# Substitutions in a nanobody designed against an antibiotic biosynthesis monooxygenase

Target, an antibiotic biosynthesis monooxygenase from Acetobacteraceae: MTSPLTIVAEFRIPAEHRNHFLELCAYDSAHSVADESGCQRFEAVCPLDDPQTVILVEVYDDEAAFETHLATPHFKVFEVAVKELGADLVSLRKTARIAPAA

Starting nanobody, numbered sequentially along the chain: EVQLLESGGGEVQPGGSLRLSCAASGFTLSNYIMSWYRQAPGKQREWVSTILRGGGAYYAESVKGRFTISRDNAKNTLYLQMSSLRAEDTAVYYCARDDFGYEPVPGKELDVWGQGTLVTVKP

All structures and outcomes were computed rather than measured, with each substitution judged by how a structure prediction model rated the interface.

1. Changing Y to F at position 58, in the nanobody's CDR2, was predicted to boost binding greatly. The starting nanobody could not be placed reliably on the target, whereas F58 now lay against target residues L24, V80, A81, E84 and L85. Removing the hydroxyl probably suited this largely nonpolar patch, where a buried polar group would give up water for little return. This became the working design.

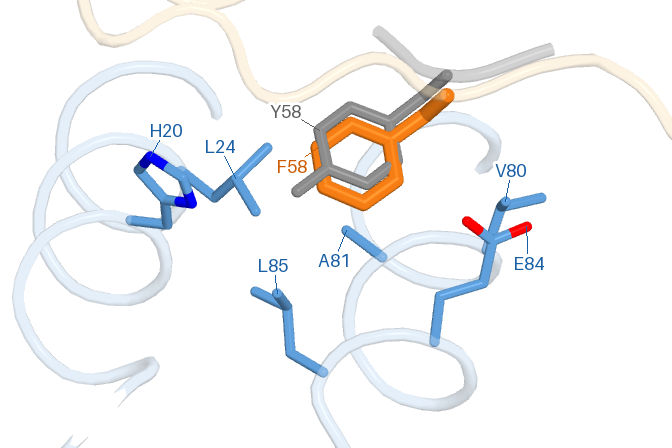
Y to F at position 58, with the old side chain gray, the new one orange, and target residues including L24, V80, A81, E84 and L85 blue. These views use one predicted model apiece and draw its polar contacts as dashes; the text goes by what most predictions agree on, which may be fewer bonds.

2. With R to N at position 53 in CDR2 and F to L at position 100 in CDR3, the design ranked worse. N53 kept the backbone hydrogen bond to target E23 but, being neutral, lost arginine's salt bridge. L100 touched target A26 and Y27, where F100 had touched A30 and A34. Either the missing charge or the shifted packing could have been responsible, and neither substitution was kept.

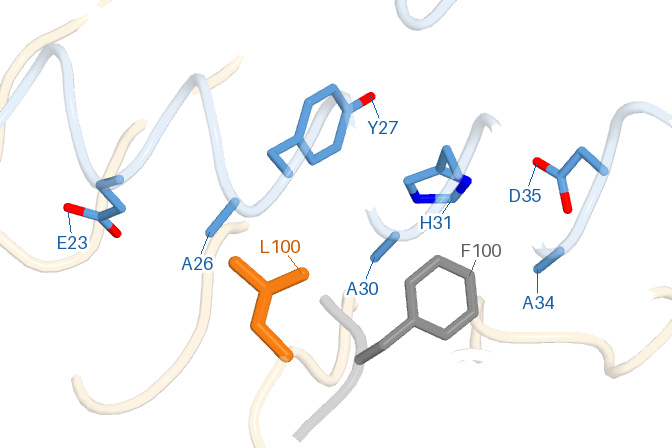
F to L at position 100, near target A26, Y27, A30 and A34.

3. Two CDR3 substitutions, D to P at position 98 and P to E at position 106, made the modelled interaction far weaker. In the working design, D98 hydrogen-bonded to target Y27 and had a backbone hydrogen bond with H31, while P106 rested on target V33. The variant had no dependable binding geometry and was dropped. Proline may have distorted the loop, though its effect could not be separated from the glutamate's.

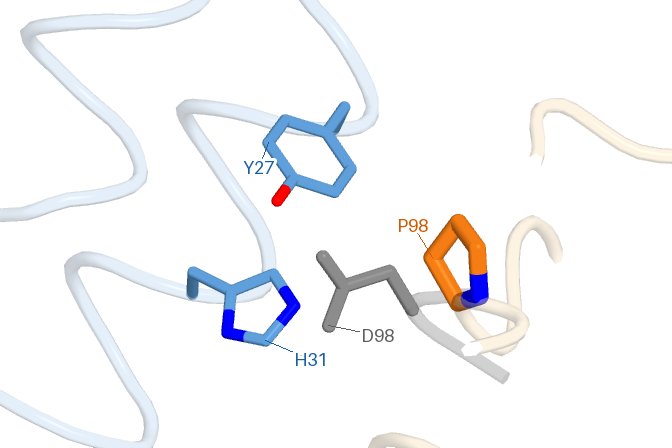
D to P at position 98, with target Y27 and H31.

4. R to K at position 53, together with D to Y at position 98, ranked far worse and was discarded. Lysine preserved the positive charge that had faced target E23, while tyrosine put a large ring where a small acid had met target Y27 and H31. Position 98 was the likelier culprit on chemical grounds, but the predicted complex was too uncertain to show new contacts.

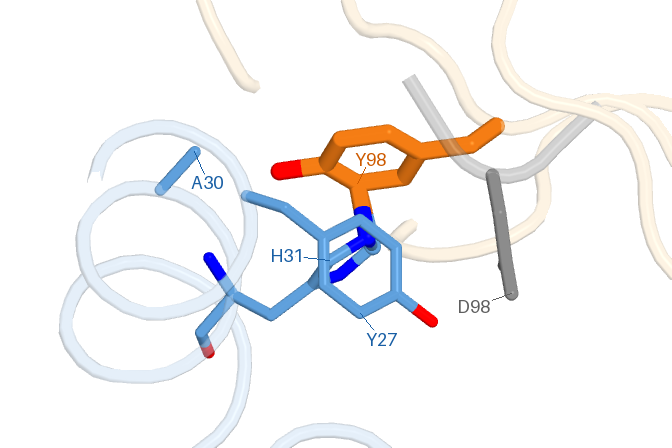
D to Y at position 98, with target Y27, A30 and H31.

5. Combining D to F at position 98 with P to I at position 106 was predicted to diminish binding sharply. Again the nanobody found no reliable placement. Phenylalanine has no side-chain group to replace aspartate's hydrogen bond to target Y27, and isoleucine, though nonpolar enough for target V33, lacks proline's rigidity. The working design stayed as it was.

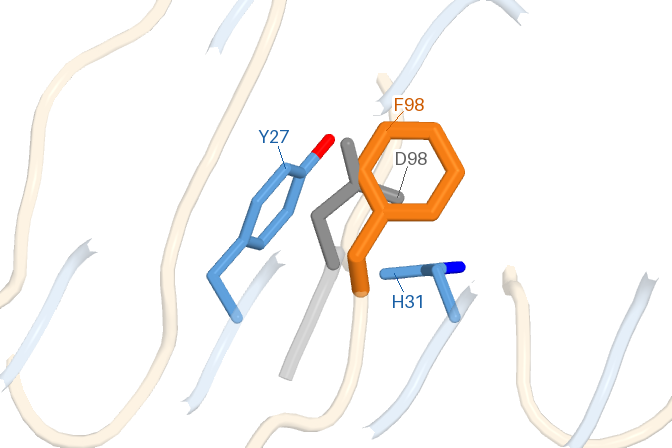
D to F at position 98, beside target Y27 and H31.

6. The single substitution D to K at position 98 ranked far worse. Exchanging a short acid for a long, positive side chain was enough to leave the complex without a trustworthy arrangement. This isolated position 98, and suggested that losing aspartate's fit against target Y27 and H31 could also account for designs 3 to 5. D98 was retained.

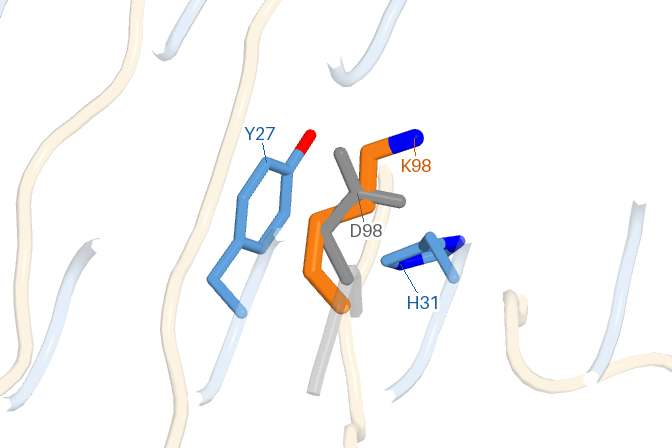
D to K at position 98, beside target Y27 and H31.

7. After G to F at position 56 in CDR2 and P to K at position 106, the modelled interaction got stronger. G56 had only grazed target H20, but F56 packed against H17, H20 and L85. K106 maintained contact with target V33 and hydrogen-bonded to the backbone of V33, E36 and C39, plausibly because carbonyls exposed at a helix end welcome an amine. Nanobody F100 also gained contact with target A26 and Y27, and nanobody D111 no longer sat near the like-charged target D35. Either substitution could have helped, and both entered the working design.

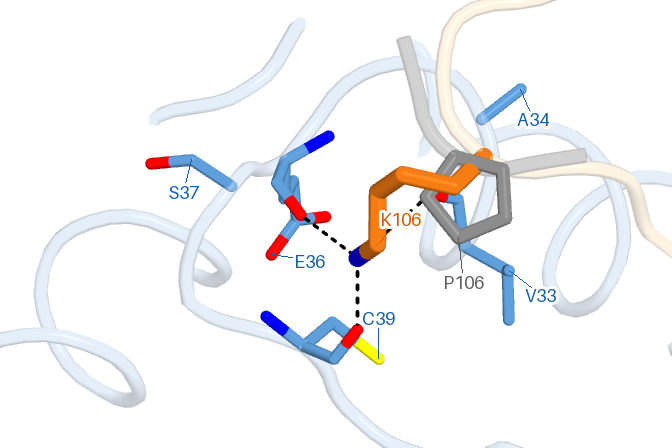
P to K at position 106, with target V33, A34, E36, S37 and C39.

8. Pairing R to H at position 53 with Y to W at position 102, in CDR3, was predicted to diminish binding. H53 hydrogen-bonded to target E23 in place of the salt bridge, and the larger W102 touched only target A26, as tyrosine had. Nanobody D98 also lost its hydrogen bond and packing with target H31. The cost may have arisen at either site, and the pair was set aside.

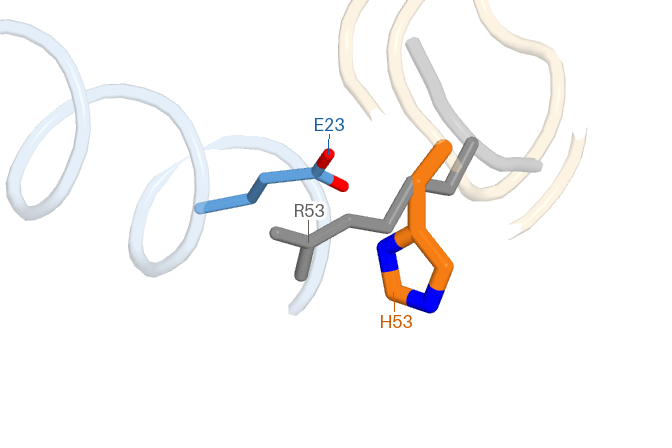
R to H at position 53, with target E23.

9. The design carrying P to S at position 104 and D to Y at position 111, both in CDR3, ranked about the same. P104 had packed against target A30 and V33, and serine kept only V33. Y111 leaned on target H31, which D111 had scarcely reached, and hydrogen-bonded to Y27. Framework W47 lost contact with target K76. Gains and losses may have cancelled, and neither substitution was adopted.

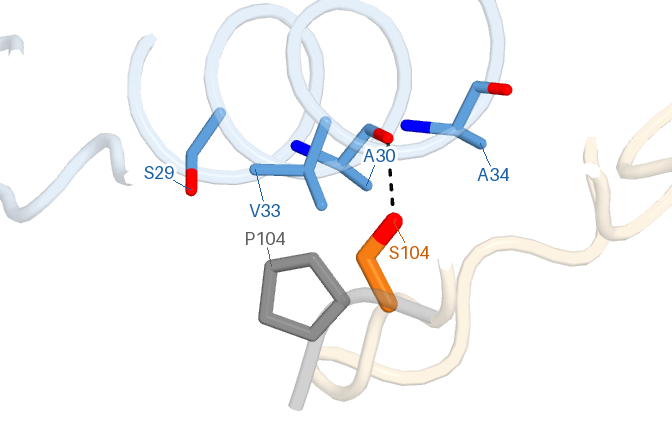
P to S at position 104, with target S29, A30, V33 and A34.

10. K to R at position 108 in CDR3, with D to Y at position 111, left predicted binding essentially unchanged. Like lysine, R108 merely brushed target A34 and D35. Y111 again formed its contacts with target Y27 and H31. Seen beside so mild a second substitution, those extra contacts appeared to be worth little. The pair was not carried forward.

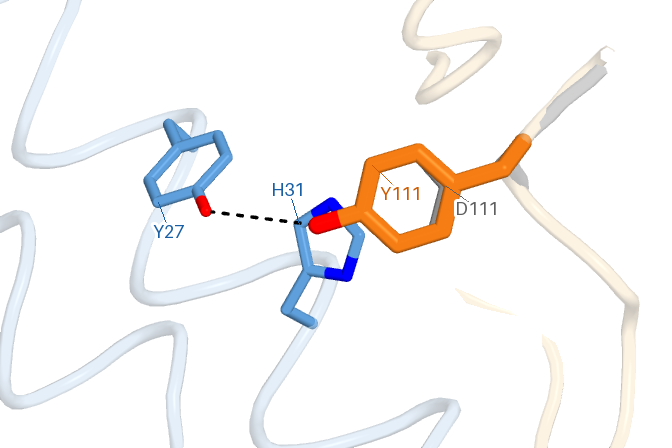
D to Y at position 111, with target Y27 and H31.

11. Substituting F to A at position 100 and D to L at position 111 was predicted to boost binding. F100 had spanned target A26, Y27 and A30, while A100 touched only Y27. L111 packed against target H31, improving on aspartate's marginal contact. Nanobody F56 gained target E84 and nanobody P104 gained target S29, although W47 lost target K76, and L52 and F58 lost target L24. Less bulk at 100 and a nonpolar group at 111 may together have let the loops settle differently. Both joined the working design.

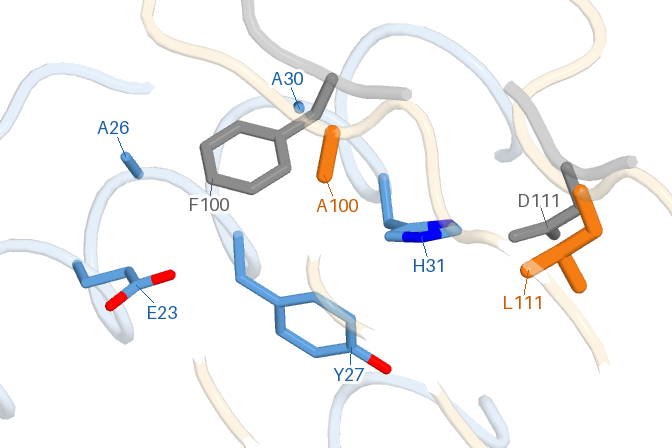
F to A at position 100 and D to L at position 111, near target A26, Y27, A30 and H31.

12. With F to S at position 56 and L to D at position 110 in CDR3, the modelled interaction became much weaker. S56 hydrogen-bonded to target H20 but gave up the ring's contacts with H17, E84 and L85. L110 had covered target A30, H31 and A34. D110 held only H31, adding a hydrogen bond but bringing its negative charge close to target D35. Lost packing and repulsion probably outweighed the new hydrogen bonds, and both substitutions were rejected.

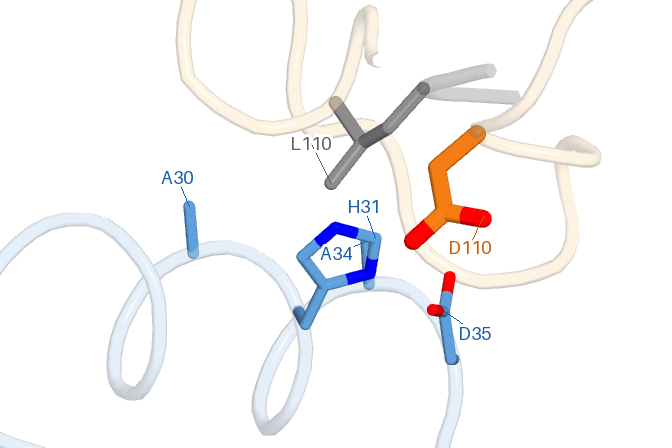
L to D at position 110, with target A30, H31, A34 and D35.

13. In CDR2, F to Y at position 58 and Y to F at position 59 together ranked worse. Residue 59 only skimmed target V80 in either form. Y58 kept target A81 and E84 and added V80, but among other shifts, nanobody F56 lost target H17 and E84, and nanobody I33 lost target E23. Given design 1, the restored hydroxyl at 58 was the more plausible cause. The working design kept F58 and Y59.

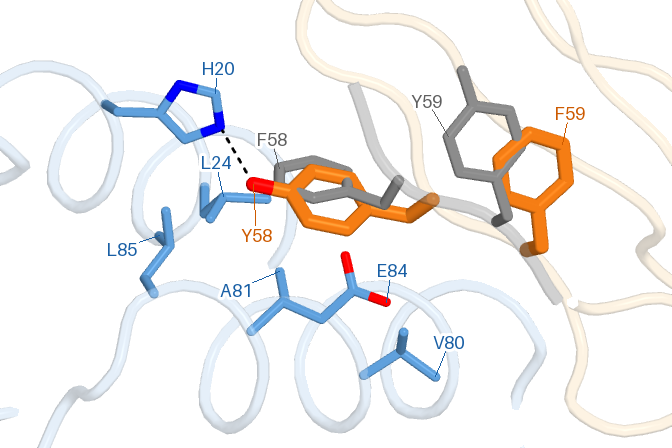
F to Y at position 58 and Y to F at position 59, near target V80, A81 and E84.

14. On its own, D to Y at position 98 was predicted to diminish binding severely. Y98 still packed against target Y27 and H31, but hydrogen-bonded to the backbone of A26 instead of to H31. Nanobody I33 and A100 both lost target Y27, and nanobody Y102 lost target A26. The ring seemed to disturb a cluster that the small aspartate fitted well, so D98 stayed.

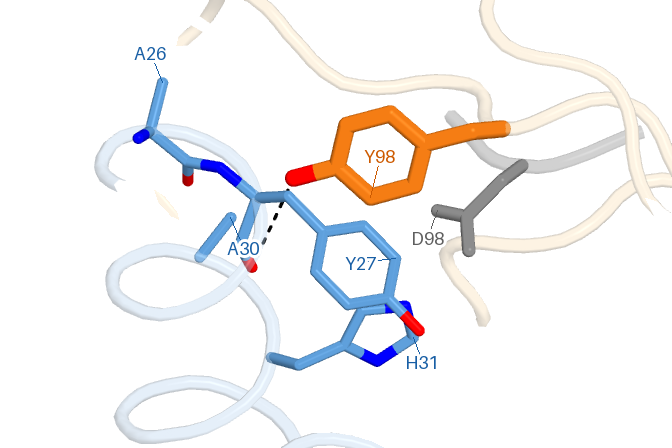
D to Y at position 98, with target A26, Y27, A30 and H31.

15. F to L at position 56 plus A to G at position 100 weakened the modelled interaction. L56 reached only target H20, leaving H17, E84 and L85 behind. Without alanine's methyl group, G100 hardly met target Y27, and it may have loosened CDR3, where Y102 and P104 lost target A26 and S29 respectively. Either reduction in size could explain the result, and neither was kept.

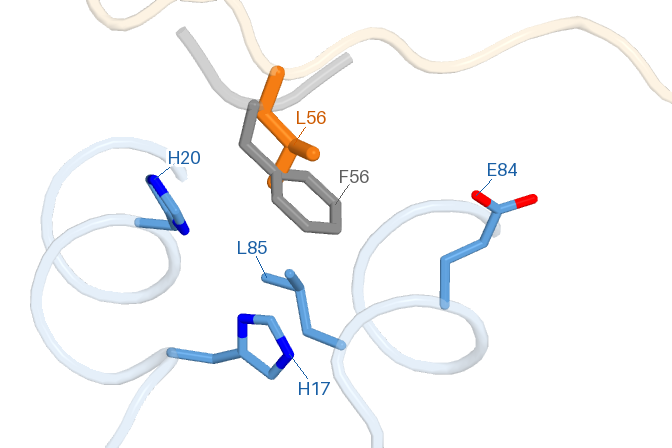
F to L at position 56, with target H17, H20, E84 and L85.

16. The CDR2 substitutions L to F at position 52 and R to N at position 53 ranked about level with the working design. L52 had touched target H20 and E23, whereas F52 spread over E23, L24, Y27 and V77. N53 traded the salt bridge with target E23 for a hydrogen bond. Broader packing may have offset the missing charge, but neither effect was isolated, and the working design was unchanged.

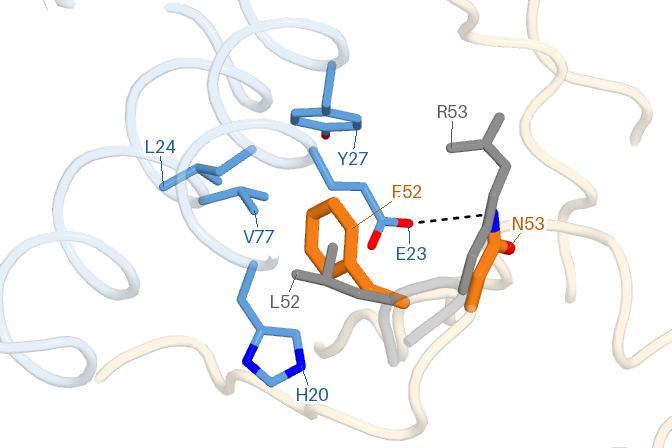
L to F at position 52 and R to N at position 53, with target H20, E23, L24, Y27 and V77.

Design 11 was the best overall, with a confidently predicted interface and a far better ranking than the start. It carried Y to F at position 58, G to F at position 56, P to K at position 106, F to A at position 100 and D to L at position 111.

Its sequence: EVQLLESGGGEVQPGGSLRLSCAASGFTLSNYIMSWYRQAPGKQREWVSTILRGGFAFYAESVKGRFTISRDNAKNTLYLQMSSLRAEDTAVYYCARDDAGYEPVKGKELLVWGQGTLVTVKP

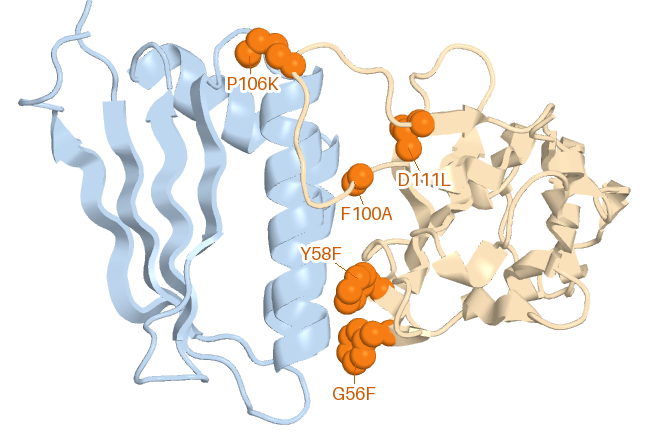
The final complex, with the target pale blue, the nanobody pale orange and side chains that differ from the start as orange spheres.

Against this target, the predictions favored nonpolar rings in CDR2: F56 against target H17, H20, E84 and L85, and F58 against target A81 and E84. Nanobody R53 and K64 formed salt bridges with target E23 and E84 respectively, although R53 could be exchanged without clear cost alongside F52. Nonpolar support came from nanobody I33, on target E23 and Y27, and from framework W47, on target V77 and V80.

In CDR3, the predictions most consistently favored aspartate at 98, beside target Y27 and H31. The preferred combination also had a small alanine at 100, a lysine at 106 reaching the target backbone at E36 and C39, and leucines at 110 and 111 around target H31. These preferences, like that for F56, rested on paired substitutions.

The predictions argued most clearly against replacing D98 or having tyrosine at 58. With less certainty, they also disfavored shrinking residue 56, using glycine at 100 and placing an acid near target D35. Added hydrogen bonds did not reliably improve predicted binding, especially where they came at the expense of packing.